A loop histidine, set between a helix and an exposed strand edge, is the landmark of this site on the putative pterin-4-alpha-carbinolamine dehydratase of Halorhodospira halophila.

The target sequence is: MSLTDKTCVPCQGGVAPMDRQQAEQMLVQVPEWSLDTDARMIYRRFKFRNFIDALSFVNRVTEVAEAEDHHPDILLGYGYAEVRIQTHKIEGLHENDFILAAKVDALGA

The starting design is a 66-residue minibinder: MSEKFRFDEEDLLERLRDVDETGEPEISITYFEHKGKKYQLITIPYPKDKKTGKYEVEAWIRRIDE

Folding the sequences together gives this model.
């Protein structure tokens, strides 16, 4: 079952975040994404010809985030958008973060 | 924005209309709610052309009540 076939689930604050090894194993399924230095967040920058195309992508990302009830931080600029995903309640990474990343990748396909 | 969580270019550019005492655009911070969730939008002006006074915008969008 691929990540895009899954749905994000509510995450309780008592759940331990993934350690680096677990996060790196999950990254194999979303290889265009990068892990931050503390292994608490994944991110990917998407490039576009202009601001309008980047904005259109951002609006599609927000639709996915609302559907999954899991929300990234989004940076929008001229010709790019950067999507940053983490699970704030556990101060780190959860399977939900990789599910969302895979669904965001599907928007760019 | 109240009915859909969507942005258009004109909405983002309008947020650069806030100016300081010298008439220069400022960083804009907006808080809003959508379906019971709280969000922050930060718009940051970057000068593109000093002769014309044109600016480009960079925006951060994030949920703040998690």
């Amino acid at each position: 079952m691929s990540l895009t076939d899954k749905t994000c689930v509510p995450c309780q604050g008592g759940v331990a975040p993934m350690d680096r090894q677990q996060a790196e194993q999950m990254l194999v399924q979303v290889p265009e994404w990068s892990l931050d230095t503390d292994a608490r967040m994944i991110y990917r920058r998407f490039k576009f010809r202009n601001f309008i195309d980047a904005l259109s992508f951002v609006n599609r990302v927000t639709e996915v985030a609302e559907a999954e009830d899991h929300h990234p931080d989004i940076l929008l600029g001229y010709g790019y958008a950067e999507v940053r995903i983490q699970t704030h309640k556990i101060e780190g990474l959860h399977e939900n973060d990789f599910i969302l990343a895979a669904k965001v990748d599907a928007l760019g396909a | 924005m109240s009915e859909k969580f969507r942005f258009d270019e004109e909405d983002l550019l309008e947020r650069l209309r806030d100016v300081d005492e010298t008439g220069e655009p400022e960083i804009s911070i907006t808080y809003f709610e959508h379906k019971g969730k709280k969000y922050q939008l930060i718009t940051i002006p970057y000068p593109k052309d000093k002769k014309t006074g044109k600016y480009e915008v960079e925006a951060w969008i994030r949920r703040i009540d998690e």

The binder's third strand pairs with the target's strand at Ile74 and Leu76, while its N-terminal loop and first helix lie along the target's helix. Binder Lys37, Tyr39 and Arg63 gather around the landmark, target His71. All structures and binding outcomes here are predicted, not measured. Each variant mutates the template, meaning the best binder so far.

## Variant 1

Combining Val19Ala, Lys37His, Pro45Ala and Val57Ile yields a binder predicted to grip the target about as firmly as the template. On the binder's second strand, His37 gives up the lysine's salt bridges to target Glu66 and Asp69 and its packing against His71. Binder Ile57 still touches target Phe51 and adds a backbone hydrogen bond to target Leu76, which may compensate as the pose shifts. Binder positions 19 and 45 make no lasting contact before or after. The template is unchanged.

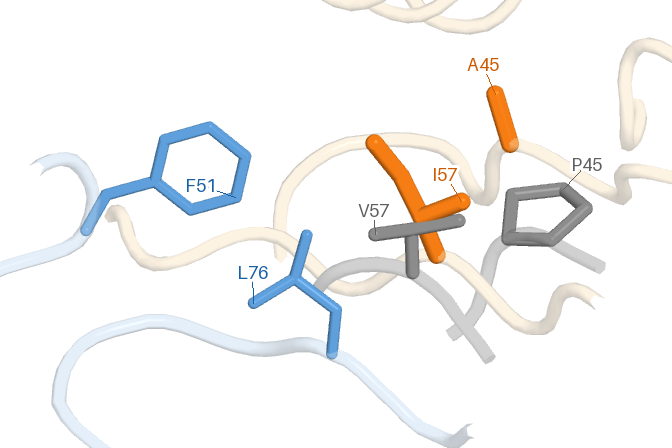
Val57Ile and Pro45Ala with target Phe51 and Leu76, the old binder overlaid on the new pose; old side chains are gray, new ones orange and target residues blue. Dashes in these pictures mark polar contacts in a single prediction; a bond that most other predictions lack is treated as absent in the text.

## Variant 2

Glu66Gln in the binder is expected to raise affinity slightly. The C-terminal glutamate only rests against target His88, whereas glutamine also hydrogen-bonds to it and to the backbone of target His71. An amide can donate hydrogen bonds that a carboxylate cannot, which probably explains the gain. This variant becomes the template.

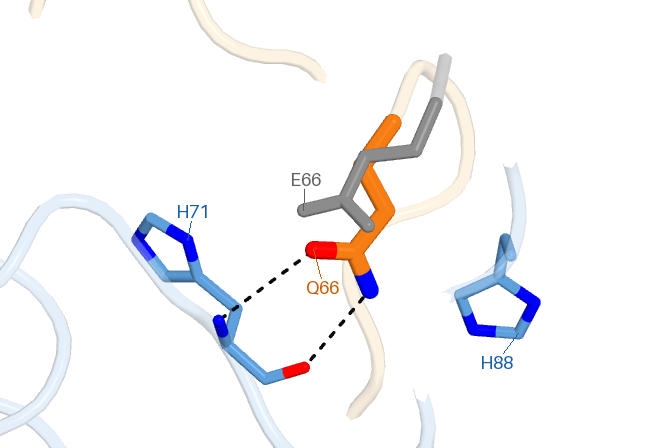
Glu66Gln beside target His71 and His88.

## Variant 3

The Phe7His, Glu9Leu and Trp60Val mutations severely compromise predicted affinity. In the template, the Phe7 backbone bonds to target Asn59, binder Glu9 meets target Phe51 and Ile52, and binder Trp60 covers target Asp73, Ile74, Leu75 and Arg84. The variant cannot be placed reliably. Losing two large hydrophobic side chains is a plausible cause, though no mutation is isolated and none is kept.

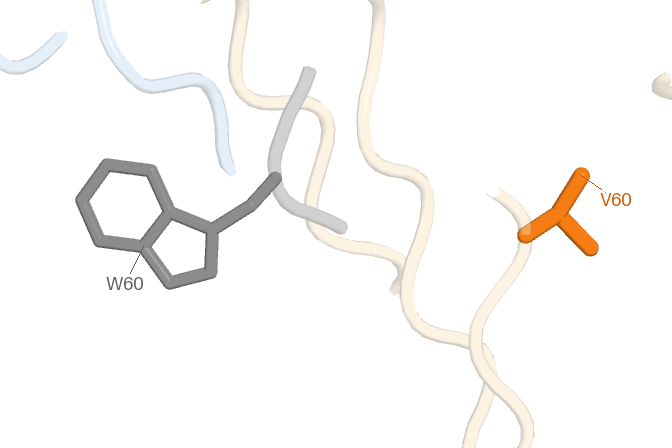
Trp60Val, with the old binder overlaid on the new pose.

## Variant 4

Ile61Phe yields a binder modelled to hold the target about as firmly as the template. This third-strand position keeps its backbone bond to target Ile74, and the ring reaches target Thr62. Binder Tyr39 meanwhile loses its hold on target His71, perhaps cancelling the gain. The template keeps Ile61.

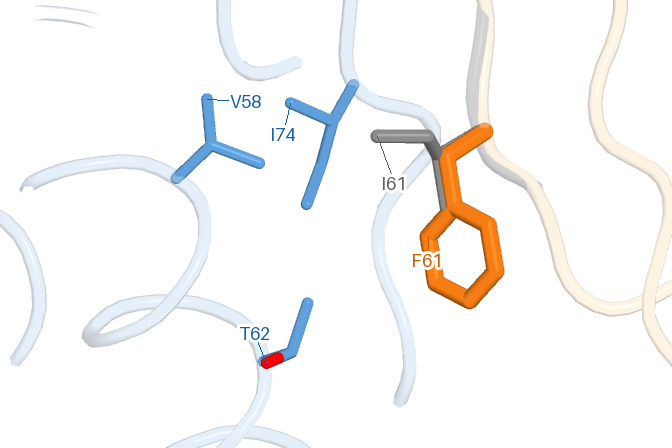
Ile61Phe with target Val58, Thr62 and Ile74.

## Variant 5

Arg63Gln in the binder is expected to lower affinity. From the third strand, glutamine still hydrogen-bonds to target His71, but it loses the arginine's packing there and the salt bridge to target Asp69. A long, positive side chain appears to suit this acidic loop, and Arg63 stays.

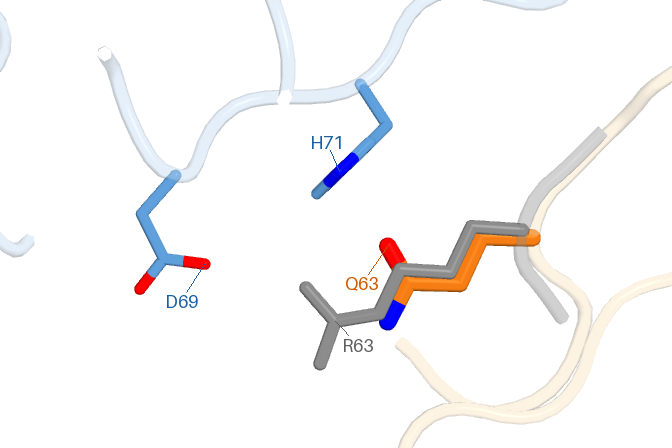
Arg63Gln near target Asp69 and His71.

## Variant 6

The Lys4Tyr, Glu9Trp, Tyr39Arg and Ile61Lys mutations sharply reduce computed affinity, leaving no trustworthy pose. They remove the lysine that pairs with target Glu63 and the tyrosine that bonds to target Glu66 and His71. They also put bulk near target Ile52 and a charge beside target Ile74. Any of these could be responsible, and all are dropped.

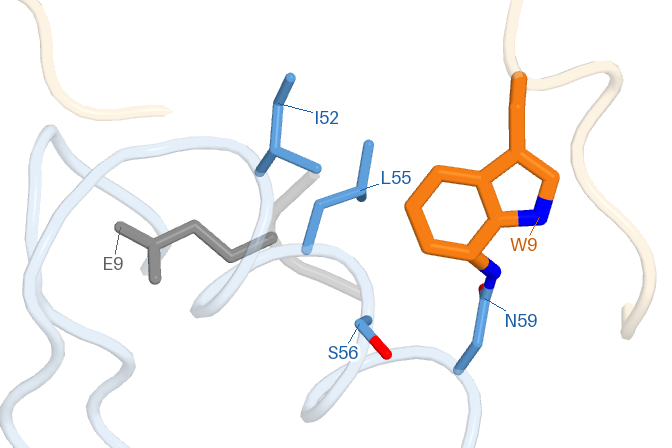
Glu9Trp with target Ile52, Leu55, Ser56 and Asn59, the old binder overlaid on the new pose.

## Variant 7

Together, Lys37Tyr, Tyr39His, Glu58Trp and Arg63His yield a binder predicted to grip far less firmly than the template. Its placement is uncertain, so only the old contacts offer clues. Three side chains around target His71 change at once, including both cations that pair with target Asp69, and the glutamate bonded to target Tyr80 goes too. Lost charge pairing probably contributes. The template stands.

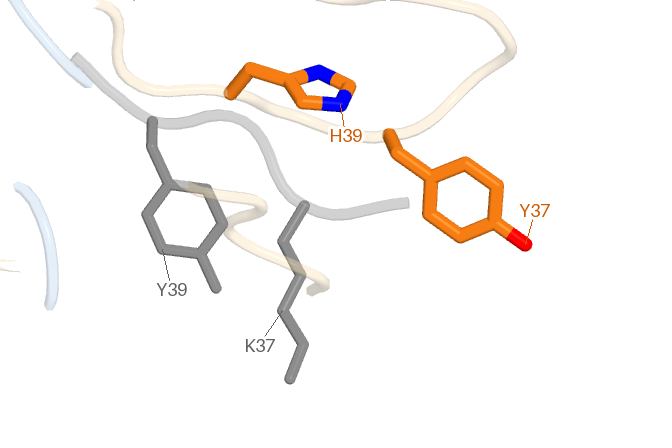
Lys37Tyr and Tyr39His, with the old binder overlaid on the new pose.

## Variant 8

Phe7Tyr in the binder is expected to lower affinity greatly, and no dependable pose emerges. The template's contact from this loop position, a backbone bond to target Asn59, does not explain such sensitivity. The ring may occupy a tight, nonpolar space with no room or partner for a hydroxyl. Phe7 is retained.

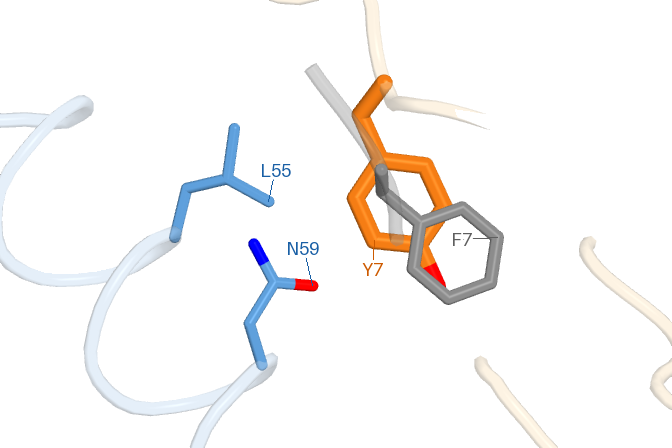
Phe7Tyr with target Leu55 and Asn59.

## Variant 9

The Ile61Leu mutation spares predicted affinity. Leucine preserves the backbone bond to target Ile74 and also packs against that residue, while target Phe51 exchanges binder Glu9 and Val57 for Leu13 and Leu16. As with phenylalanine, a different hydrophobic side chain seems acceptable while the strands stay paired. The template does not change.

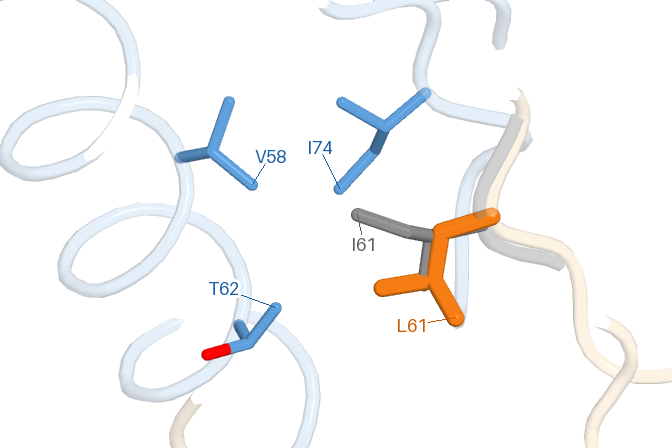
Ile61Leu with target Val58, Thr62 and Ile74.

## Variant 10

Lys4Glu, Glu9Pro, Glu58Asn and Gln66Glu yield a binder computed to hold less firmly than the template. Binder Glu4 puts a like charge near target Glu63 in place of a salt bridge, binder Asn58 only grazes target Tyr80, and the terminal glutamate loses its hydrogen bonds to target His71 and His88. Binder Pro9 does pack against target Ile52 and Leu55, but the polar losses probably dominate. The set is dropped.

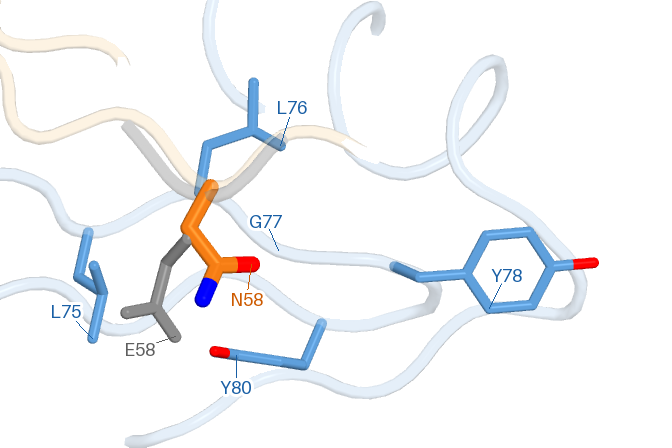
Glu58Asn with target Leu75, Leu76, Gly77, Tyr78 and Tyr80.

## Variant 11

Phe5His, Asp8Trp, Glu56Ile and Trp60Gln in the binder are expected to lower affinity. Binder position 5 moves from target Thr62 and Glu66 to Asn59, Arg60 and Glu63, while the new tryptophan takes up target Thr62 and the isoleucine stays on target Tyr78. Binder Gln60 retains only target Leu75 from the broad patch that Trp60 covers, a loss that may outweigh the new helix contacts. None is carried forward.

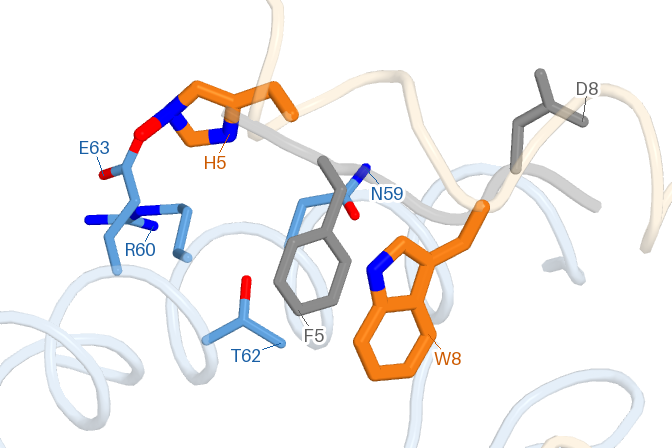
Phe5His and Asp8Trp with target Asn59, Arg60, Thr62 and Glu63, the old binder overlaid on the new pose.

## Variant 12

The Lys4Ile, Glu58Val and Gln66His mutations compromise modelled affinity. Each keeps some packing but loses a polar link: respectively, the salt bridge to target Glu63, the hydrogen bond to target Tyr80 and the bond to the backbone of target His71. Packing alone apparently cannot replace this set of interactions, and the template stands.

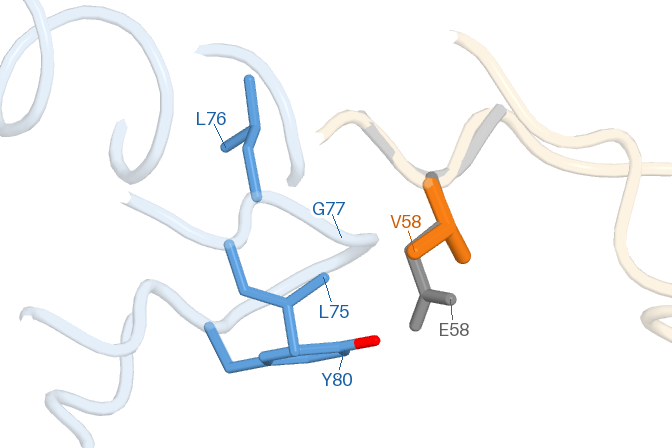
Glu58Val with target Leu75, Leu76, Gly77 and Tyr80.

## Variant 13

Phe5Tyr, Lys35Arg and Tyr39Phe yield a binder predicted to grip far more firmly than the template. Binder Tyr5 keeps the packing against target Thr62 and Glu66, extends to target His71 and makes a backbone bond to target Thr62. Binder Phe39 stays against target His71 but sheds the hydrogen bonds to it and to target Glu66. Binder loop position 35 only brushes target Glu66 as either residue.

In effect, a hydroxyl moves from one ring to another, which may let both fit better around the histidine, although no single mutation can be credited. All three enter the template.

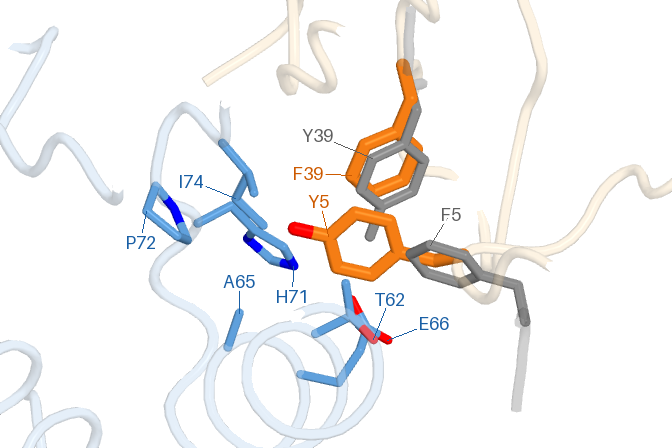
Phe5Tyr and Tyr39Phe with target Thr62, Ala65, Glu66, His71, Pro72 and Ile74.

## Variant 14

Met1Gln, Glu56Asp, Val57Leu and Ile61Leu in the binder are expected to raise affinity. Their own contacts do not explain it: Gln1 has no steady partner, Asp56 eases off target Tyr78, Leu57 leaves target Phe51, and Leu61 keeps only the backbone bond to target Ile74. The benefit may be indirect, since binder Phe7 now nestles against target Val58 and Ile74, and binder Tyr5 reaches target Ala65. This variant becomes the template.

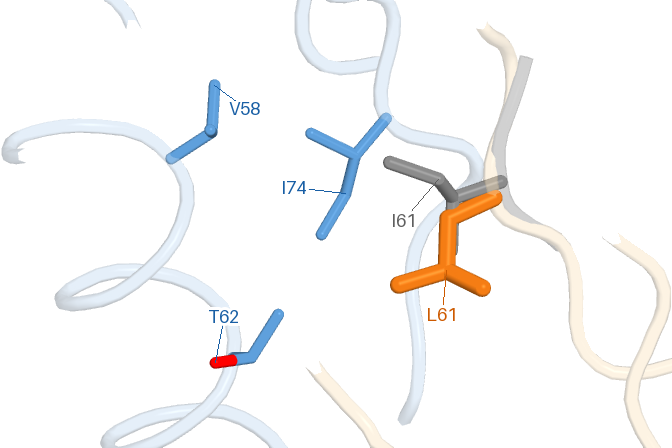
Ile61Leu beside target Val58, Thr62 and Ile74.

## Variant 15

The Tyr5Phe, Lys37His, Leu61Ile and Gln66Glu mutations severely compromise predicted affinity. Binder Phe5 no longer reaches target Ala65 or His71, binder His37 forfeits the salt bridges to target Glu66 and Asp69, and the terminal glutamate loses the bond to target His71. Strand pairing survives at binder Ile61, but Phe7 withdraws from target Val58, Ile74 and Leu76. These losses probably add up, and the template is kept.

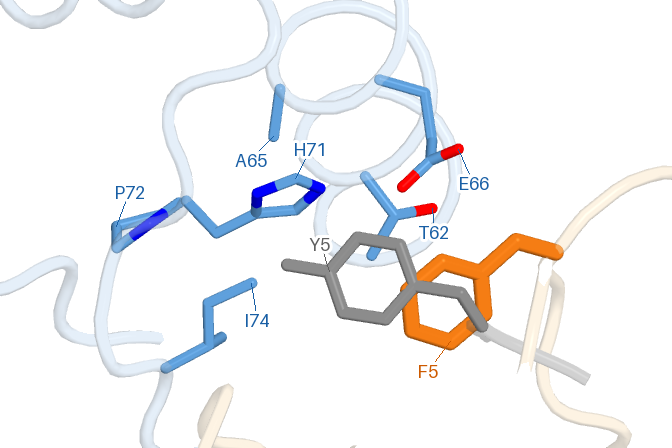
Tyr5Phe with target Thr62, Ala65, Glu66, His71, Pro72 and Ile74.

## Variant 16

Leu16Met yields a binder modelled to grip less firmly than the template. The leucine, in the binder's first helix, makes no lasting target contact, whereas methionine reaches target Phe51 and Tyr78. However, binder Glu58 lets go of target Tyr80, and binder Trp60 of target Asp73. The new contact seems to come at the expense of the third strand's fit, and Leu16 stays.

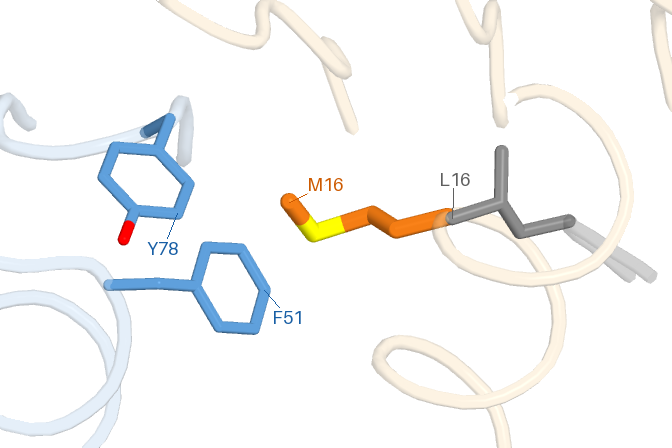
Leu16Met with target Phe51 and Tyr78.

## Variant 17

Tyr5Ile, Phe7Ala, Tyr46Trp and Glu58Tyr in the binder are expected to lower affinity greatly, and the complex cannot be modelled with confidence. The binder loop loses the rings that cover target Val58, Thr62, His71 and Ile74, a likely cause. Added bulk near target Tyr80, from binder positions 46 and 58, could also matter. None is kept.

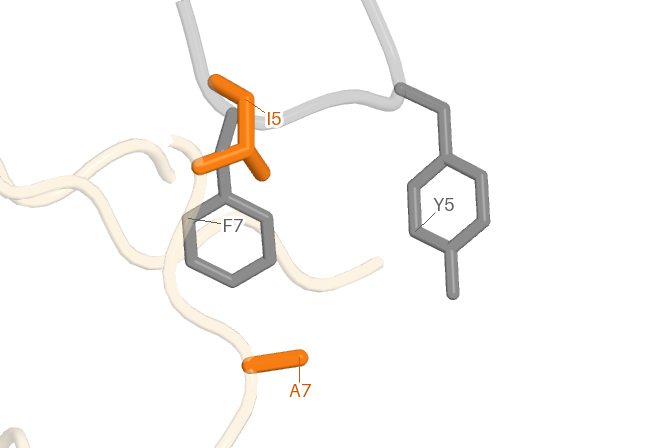
Tyr5Ile and Phe7Ala, with the old binder overlaid on the new pose.

## Variant 18

The Glu9Leu, Asp11Tyr and Lys37His mutations sharply reduce computed affinity, with no reliable pose. In the template, Glu9 touches target Leu55, Asp11 has no steady target partner, and Lys37 bridges to target Glu66 and Asp69. Lys37His is tolerated in variant 1, so either its setting matters or replacing two acids on the binder's helix with nonpolar bulk does harm. The template stands.

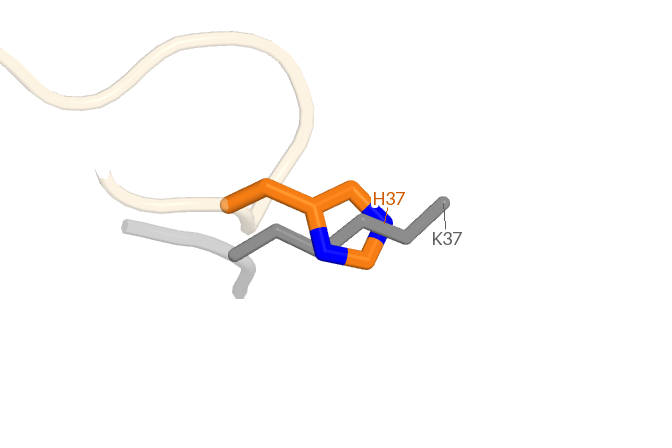
Lys37His, with the old binder overlaid on the new pose.

## Variant 19

Tyr5Phe, Phe39Tyr and Gln66Glu yield a binder predicted to hold far less firmly than the template. Binder Tyr39 regains hydrogen bonds to target Glu66 and His71, yet binder positions 5 and 66 loosen their hold on that histidine, and Phe7 leaves target Val58, Ile74 and Leu76. The restored bonds seem worth less than well-seated loop rings. Variant 15 shares Tyr5Phe and Gln66Glu, which casts suspicion on that pair without separating them. The mutations are dropped.

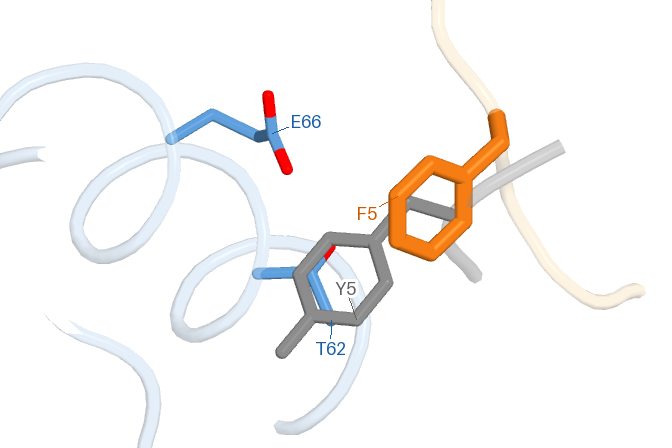
Tyr5Phe with target Thr62 and Glu66, the old binder overlaid on the new pose.

## What the target wants

The best design overall is variant 14, predicted to bind far more strongly than the start. It carries Met1Gln, Phe5Tyr, Lys35Arg, Tyr39Phe, Glu56Asp, Val57Leu, Ile61Leu and Glu66Gln.

Its sequence is: QSEKYRFDEEDLLERLRDVDETGEPEISITYFEHRGKKFQLITIPYPKDKKTGKYDLEAWLRRIDQ

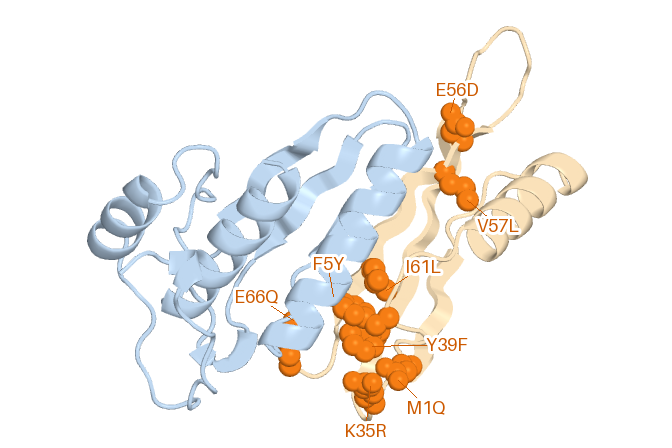
The whole final complex, with the target pale blue, the binder pale orange and the side chains that differ from the start as orange spheres.

The predictions favor a binder strand paired through Ala59 and Leu61 with target Leu76 and Ile74, and they accept isoleucine, leucine or phenylalanine at binder position 61. Along that strand they favor Glu58 to reach target Tyr80 and a broad Trp60 ring over target Leu75 and its neighbors, while binder Arg62 pairs with target Asp73.

Around target His71, the preferred binder has Tyr5 together with Phe39, a hydrogen-bond donor in Gln66, and positive Lys37 and Arg63 facing the target's acids. Binder Phe7 supplies a plain aromatic ring for the hydrophobic patch of target Val58, Ile74 and Leu76.

The clearest changes to avoid in the binder are a hydroxyl on Phe7, loss of the charge on Arg63 and methionine at position 16. Combined mutations also argue, less directly, against shrinking Trp60, replacing Glu58 or placing an acid near target Glu63. The predictions favor a new contact when it leaves the loop rings and the paired strand well seated.